# Fitting a nanobody to a putative quinol monooxygenase

How do you cover an oily patch of protein when charged groups sit right beside it? That is the problem posed by this mostly helical site on a putative quinol monooxygenase from Phaeobacter, where leucine, phenylalanine and methionine lie among glutamates. All structures and binding outcomes here come from a computer prediction, and none has been measured.

Target sequence: MQEAIIVTIKPIRETREAIISMLKEMIRKTQDFPGCLTARFLDSQDRKELVIFQVWDSSEALEAYLTWRAERGDFMQINDYIEEEQVFRTYSVLV

Starting nanobody (VHH): DVQLVESGGGLVQPGGSLRLSCAASESISGIILMAWYRQGPGEQRELVAVIGILGRAKYADSVKGRFTISRDNAKNMVYLLMSNLRPEDTAVYYCNRVPPGPWGQGTQVTVSS

Residues are numbered sequentially along each chain, with no antibody numbering scheme. At the start, the binder's CDR1 loop rests on target L62, E63, L66 and T67, its CDR2 reaches target T67 and E71, and its CDR3 covers target L66, F75 and F88. Its framework meets target A70, E71 and M76. Each round makes a change to the parent sequence, meaning the best binder so far, and is judged against it.

## Round 1: L33A

Problem: Binder L33, in CDR1, rests against target L66 and T67. Real talk, is L33A bad news for binding?

Solution: Yes, predicted binding suffers, and L33 stays. No reliable bound arrangement emerges, so new contacts cannot be read. Alanine is probably too short to replace leucine's hydrophobic contact.

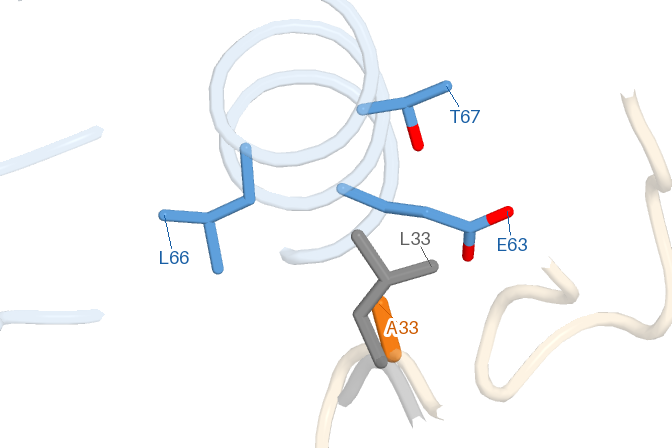
L33A beside target E63, L66 and T67, with the old side chain in gray, the new one in orange and target residues in blue. Dashes in these pictures mark polar contacts in a single prediction; the discussion ignores those that don't recur across predictions.

## Round 2: P102K

Problem: Binder P102, in CDR3, only grazes target E85. Gain, loss or no change from P102K?

Solution: A predicted gain, and K102 joins the parent sequence. Lysine also just grazes E85, so contacts alone do not explain it. Attraction between their opposite charges may help.

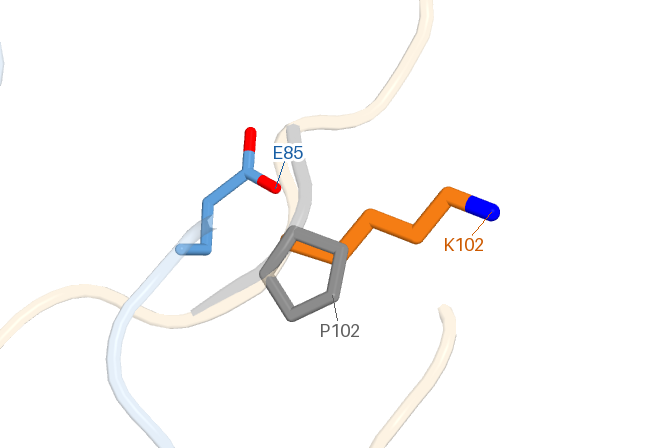
P102K beside target E85.

## Round 3: P100G

Problem: Binder P100, in CDR3, lies against target F75. Would P100G tighten or loosen the grip on the target?

Solution: Loosen it, by prediction, so P100 stays. Glycine holds no lasting contact, binder V98 loses target L66, and binder D1 comes near the like-charged target E85. Removing proline's ring likely costs both nonpolar surface and loop stiffness.

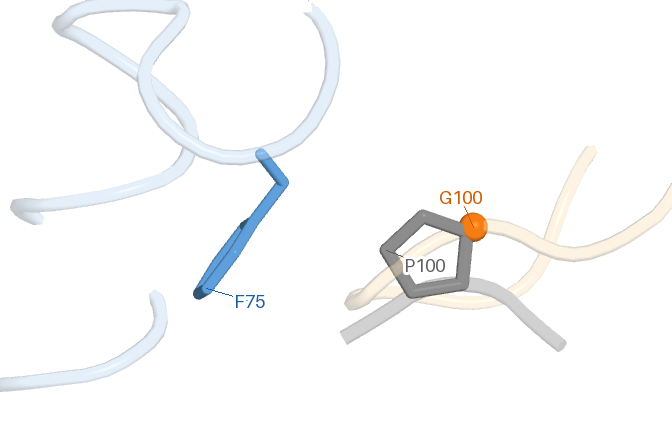
P100G beside target F75.

## Round 4: V98L

Problem: Binder V98, in CDR3, touches target L66 and F75. Is V98L bad news for binding?

Solution: No, good news: predicted binding rises, and L98 is carried forward. Leucine touches target F75 but not L66, while binder L33 picks up target E63. The longer side chain may settle the loops more comfortably, though the contacts give no clear reason.

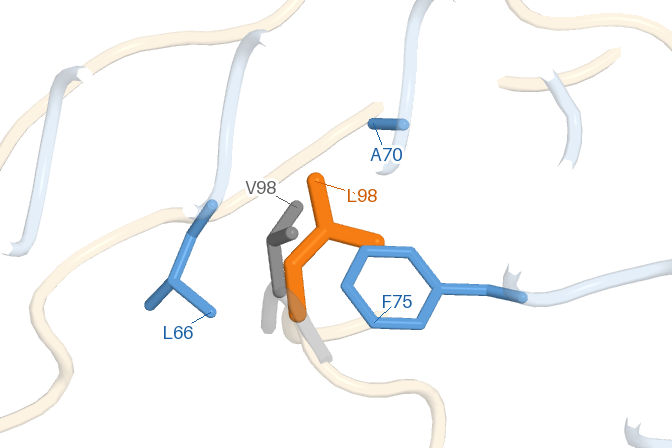
V98L with target L66, A70 and F75.

## Round 5: G30R

Problem: Binder G30, in CDR1, brushes target T90. Gain, loss or no change from G30R?

Solution: A computed gain, so R30 is kept. Arginine has no stable partner on the target, but binder R56 gains a salt bridge to target E63 as binder I32 leaves target T90. The benefit seems indirect, perhaps because replacing a flexible glycine reshapes the loop.

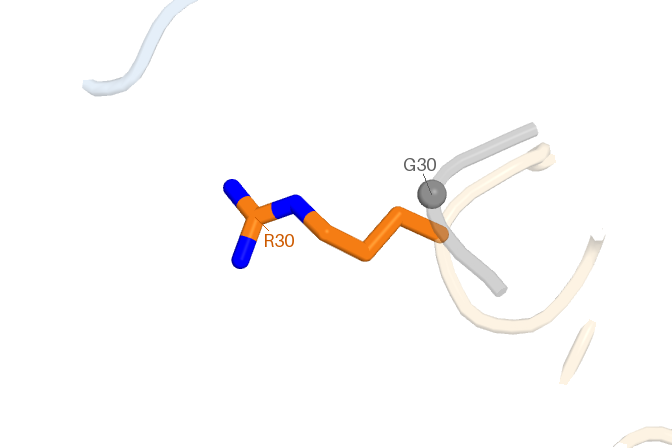
G30R, with no target residue near enough to be drawn.

## Round 6: P100G

Problem: The parent sequence now carries L98 and R30, and binder P100 still meets target F75. In this setting, would P100G tighten or loosen the grip?

Solution: Loosen it, and this time the predicted loss is large. P100 stays. Glycine gives up F75 and merely skims target E85 and Q86, while binder I32 gains target L66. Proline's shape and stiffness again seem to matter.

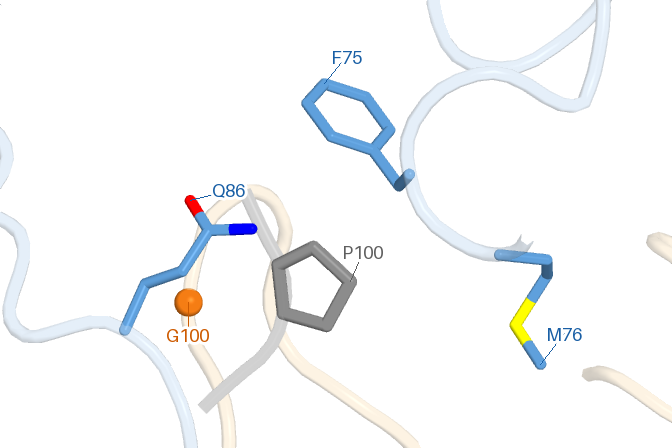
P100G with target F75, M76 and Q86.

## Round 7: K102P

Problem: Binder K102, in CDR3, now sits against target E85. Is going back with K102P bad news for binding?

Solution: Yes, predicted binding suffers badly, and K102 stays. Proline makes no consistent contact, and the salt bridge from binder R56 to target E63 disappears, although binder L98 gains target A70. Together with round 2, this suggests that lysine beside the acidic E85 helps position the binder.

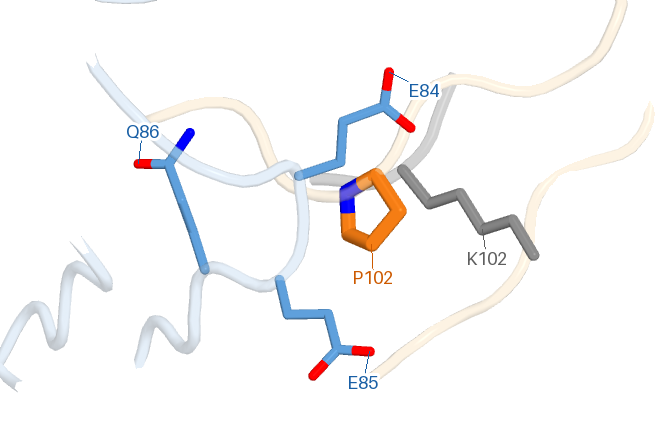
K102P with target E84, E85 and Q86.

## Round 8: L54S

Problem: Binder L54, in CDR2, has no lasting contact with the target. Gain, loss or no change from L54S?

Solution: A predicted gain, and S54 enters the parent sequence. Serine hydrogen-bonds to target E63 through both side chain and backbone, and the backbone of binder I53 joins in. Binder I32 gains target L66, while binder L33 releases E63. A small hydroxyl side chain likely lets the loop close around the carboxylate.

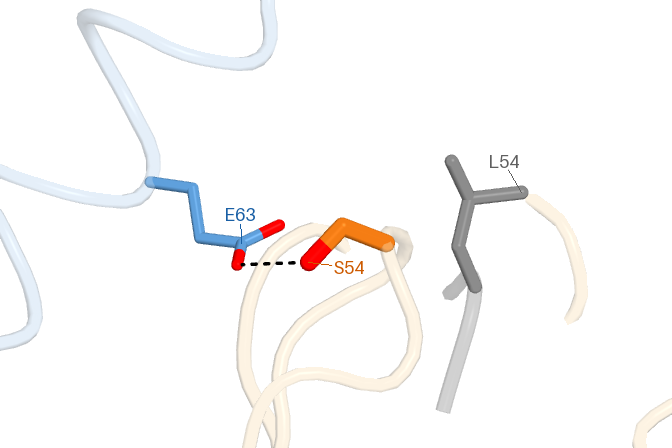
L54S beside target E63.

## Round 9: L98R

Problem: Binder L98, in CDR3, leans on target F75. Would L98R tighten or loosen the grip?

Solution: Loosen it greatly, as modelled, so L98 stays. Arginine still reaches F75, and binder K58 gains target E71, but binder P99 loses target L66 and F75, and binder P100 loses F75 too. A charge in this oily patch probably disturbs the neighboring prolines.

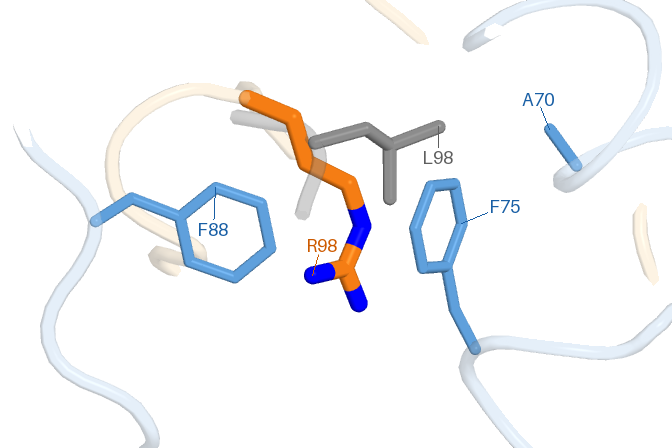
L98R with target A70, F75 and F88.

## Round 10: L98F

Problem: An aromatic ring replaces the same binder leucine beside target F75. Real talk, is L98F bad news for binding?

Solution: Yes, predicted binding suffers, and L98 remains. Phenylalanine meets target R69, A70 and M76 instead of F75. Binder K58 gains a salt bridge to target E71 and binder P100 reaches M76, but binder L33, R45 and L47 lose target T67, M76 and E71, respectively. The bulky ring seems to make new contacts at the expense of established ones.

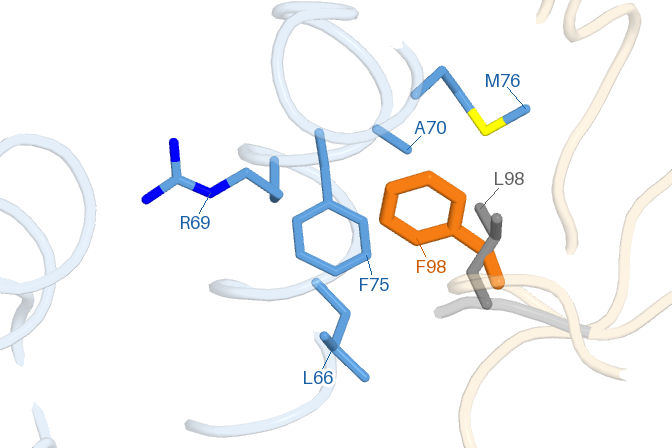
L98F with target L66, R69, A70, F75 and M76.

## Round 11: P99F

Problem: Binder P99, in CDR3, nestles among target L66, F75 and F88. Gain, loss or no change from P99F?

Solution: A large predicted loss, so P99 stays. Phenylalanine keeps those partners and adds target Q86, and binder R97 forms a salt bridge to target E85. However, binder L47, P100 and K102 lose target E71, F75 and E85, respectively. Extra bulk and a freer backbone likely distort the loop's fit.

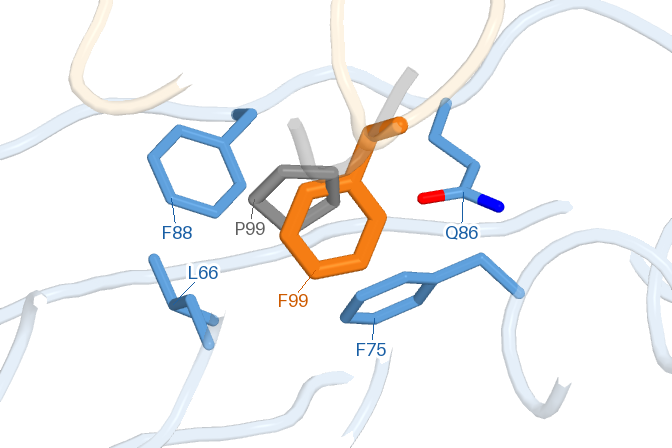
P99F with target L66, F75, Q86 and F88.

## Round 12: R30H

Problem: Binder R30, in CDR1, now lightly touches target S92. Would R30H tighten or loosen the grip?

Solution: Neither, likely: predicted binding is about the same, and R30 stays. Histidine only brushes target T90. This fits the idea that round 5 owes more to replacing glycine than to adding arginine.

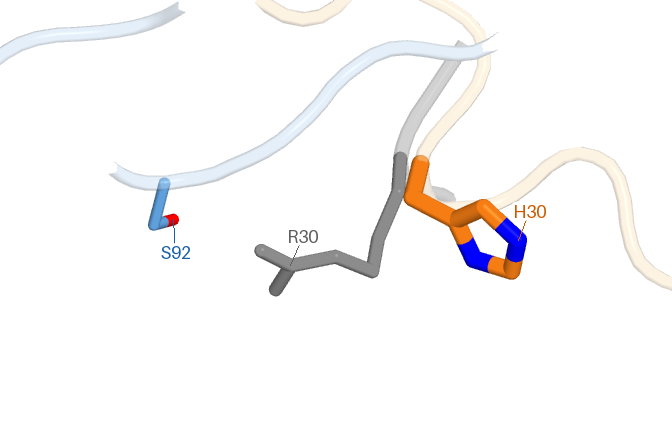
R30H beside target S92.

## Round 13: R56K

Problem: Binder R56, in CDR2, is by now only in faint contact with target E63. Is R56K bad news for binding?

Solution: No, the prediction is roughly neutral news, and the parent sequence keeps R56. Lysine touches E63 just as faintly, while binder L47 loses target E71. Either positive side chain appears adequate here.

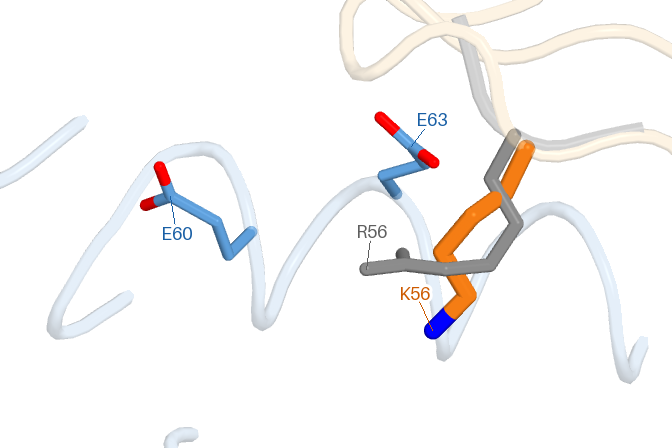
R56K with target E60 and E63.

## Round 14: I32A

Problem: Binder I32, in CDR1, lies across target L62, E63 and L66. Gain, loss or no change from I32A?

Solution: A computed loss, so I32 stays. Alanine retains only E63, binder L33 trades target T67 for E63, and binder I53 and S54 lose their backbone hydrogen bonds to that glutamate. Isoleucine probably both covers the target's leucines and helps keep CDR2 aligned.

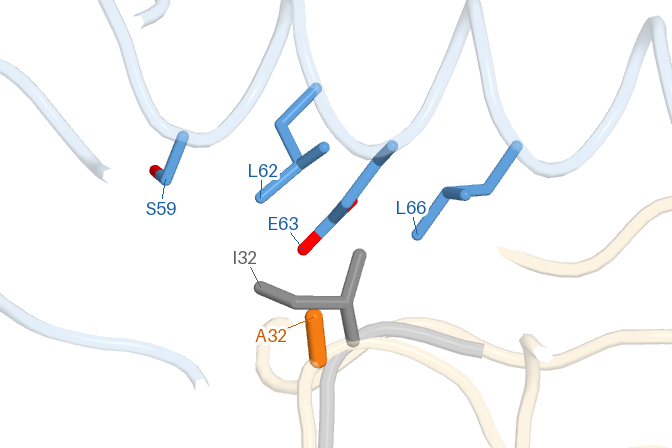
I32A with target S59, L62, E63 and L66.

## Round 15: L33M

Problem: Binder L33, in CDR1, contacts target L66 and T67. Would L33M tighten or loosen the grip?

Solution: Loosen it, the prediction says, and L33 remains. Methionine keeps L66 but exchanges T67 for target E63, while binder K58 gains a salt bridge to target E71. With alanine also faring worse, leucine's size and branched shape seem to suit this spot.

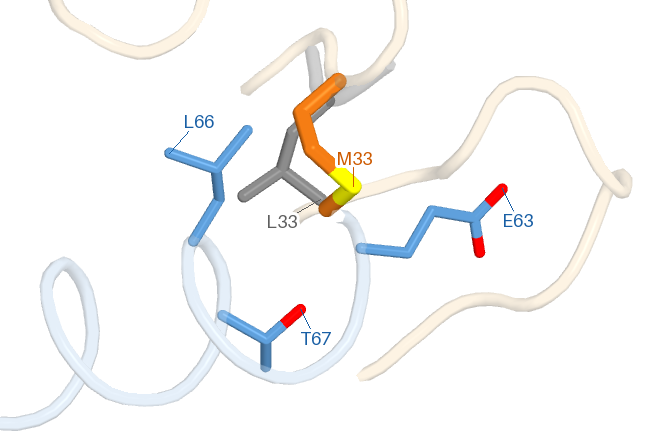
L33M with target E63, L66 and T67.

## Round 16: S54H

Problem: Binder S54, in CDR2, hydrogen-bonds to target E63 through its side chain and backbone. Is S54H bad news for binding?

Solution: Yes, predicted binding suffers, so S54 stays. Histidine loses those bonds and only skims target S59, E60 and E63, while binder L33 regains E63. Like leucine, it may be too large for a close approach, so polarity alone seems insufficient.

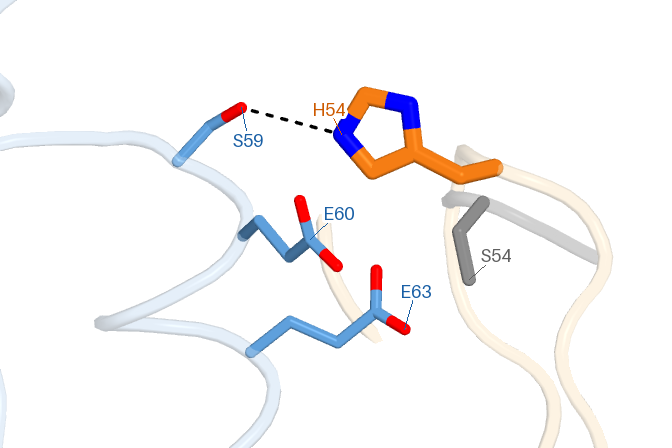
S54H with target S59, E60 and E63.

## Round 17: P99Y

Problem: Binder P99, in CDR3, sits against target L66, F75 and F88. Gain, loss or no change from P99Y?

Solution: A large predicted loss, and P99 stays. Tyrosine keeps the same partners and binder L98 gains target L66 and A70, but binder L33, R45 and L47 lose target T67, M76 and E71, respectively. As with phenylalanine, a large ring in place of proline probably shifts how the binder sits.

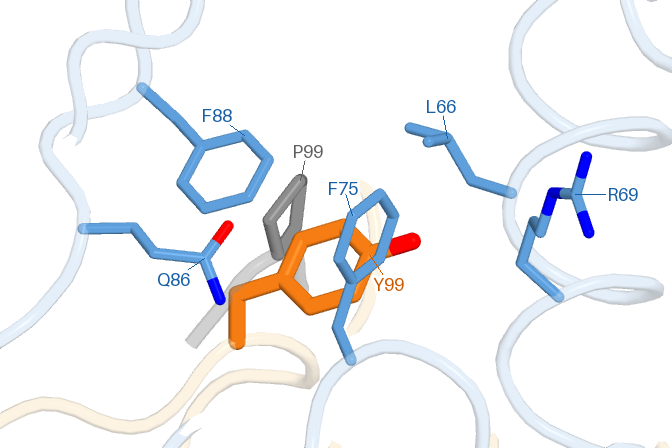
P99Y with target L66, R69, F75, Q86 and F88.

## The resulting design

The best design overall carries G30R/L54S/V98L/P102K. It is predicted to bind far better than the starting nanobody, and its interface is modelled with confidence.

Final sequence: DVQLVESGGGLVQPGGSLRLSCAASESISRIILMAWYRQGPGEQRELVAVIGISGRAKYADSVKGRFTISRDNAKNMVYLLMSNLRPEDTAVYYCNRLPPGKWGQGTQVTVSS

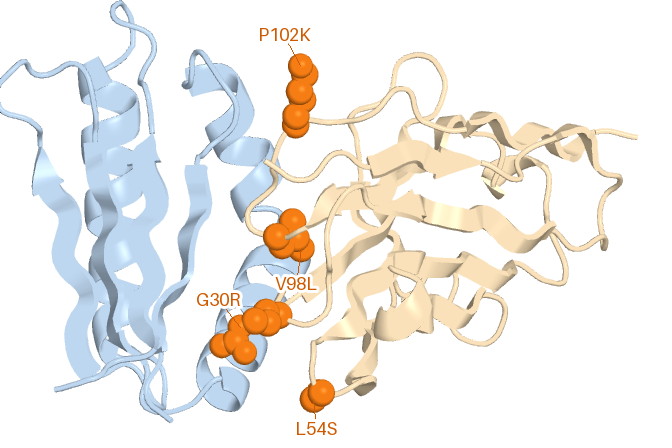
The whole final complex, with the target in pale blue, the binder in pale orange and the side chains of G30R/L54S/V98L/P102K as orange spheres.

## What this target wants from a binder

Over target L66, F75 and F88, the predictions favor a closely fitted, nonpolar CDR3, with leucine at binder position 98 and prolines at 99 and 100. Along target L62 to T67, they favor the branched hydrophobic side chains of binder I32 and L33. Binder framework residues Y37, R45 and W103 surround target M76, and binder L47 meets target A70 and E71, though no round tests alternatives there.

For the acidic groups, the predictions favor a small hydrogen-bond donor, serine, at binder position 54 facing target E63, and lysine at 102 beside target E85. The binder's periphery is more tolerant: arginine or histidine serves in place of glycine at 30, and arginine or lysine serves at 56.

The predictions argue against trimming binder position 32 or 33 to alanine, and against methionine at 33, bulky residues at 54, arginine at 98, aromatic rings at 98 or 99, and glycine at 100. A larger side chain can add contacts of its own while displacing others, so judge each change by the whole modelled interface.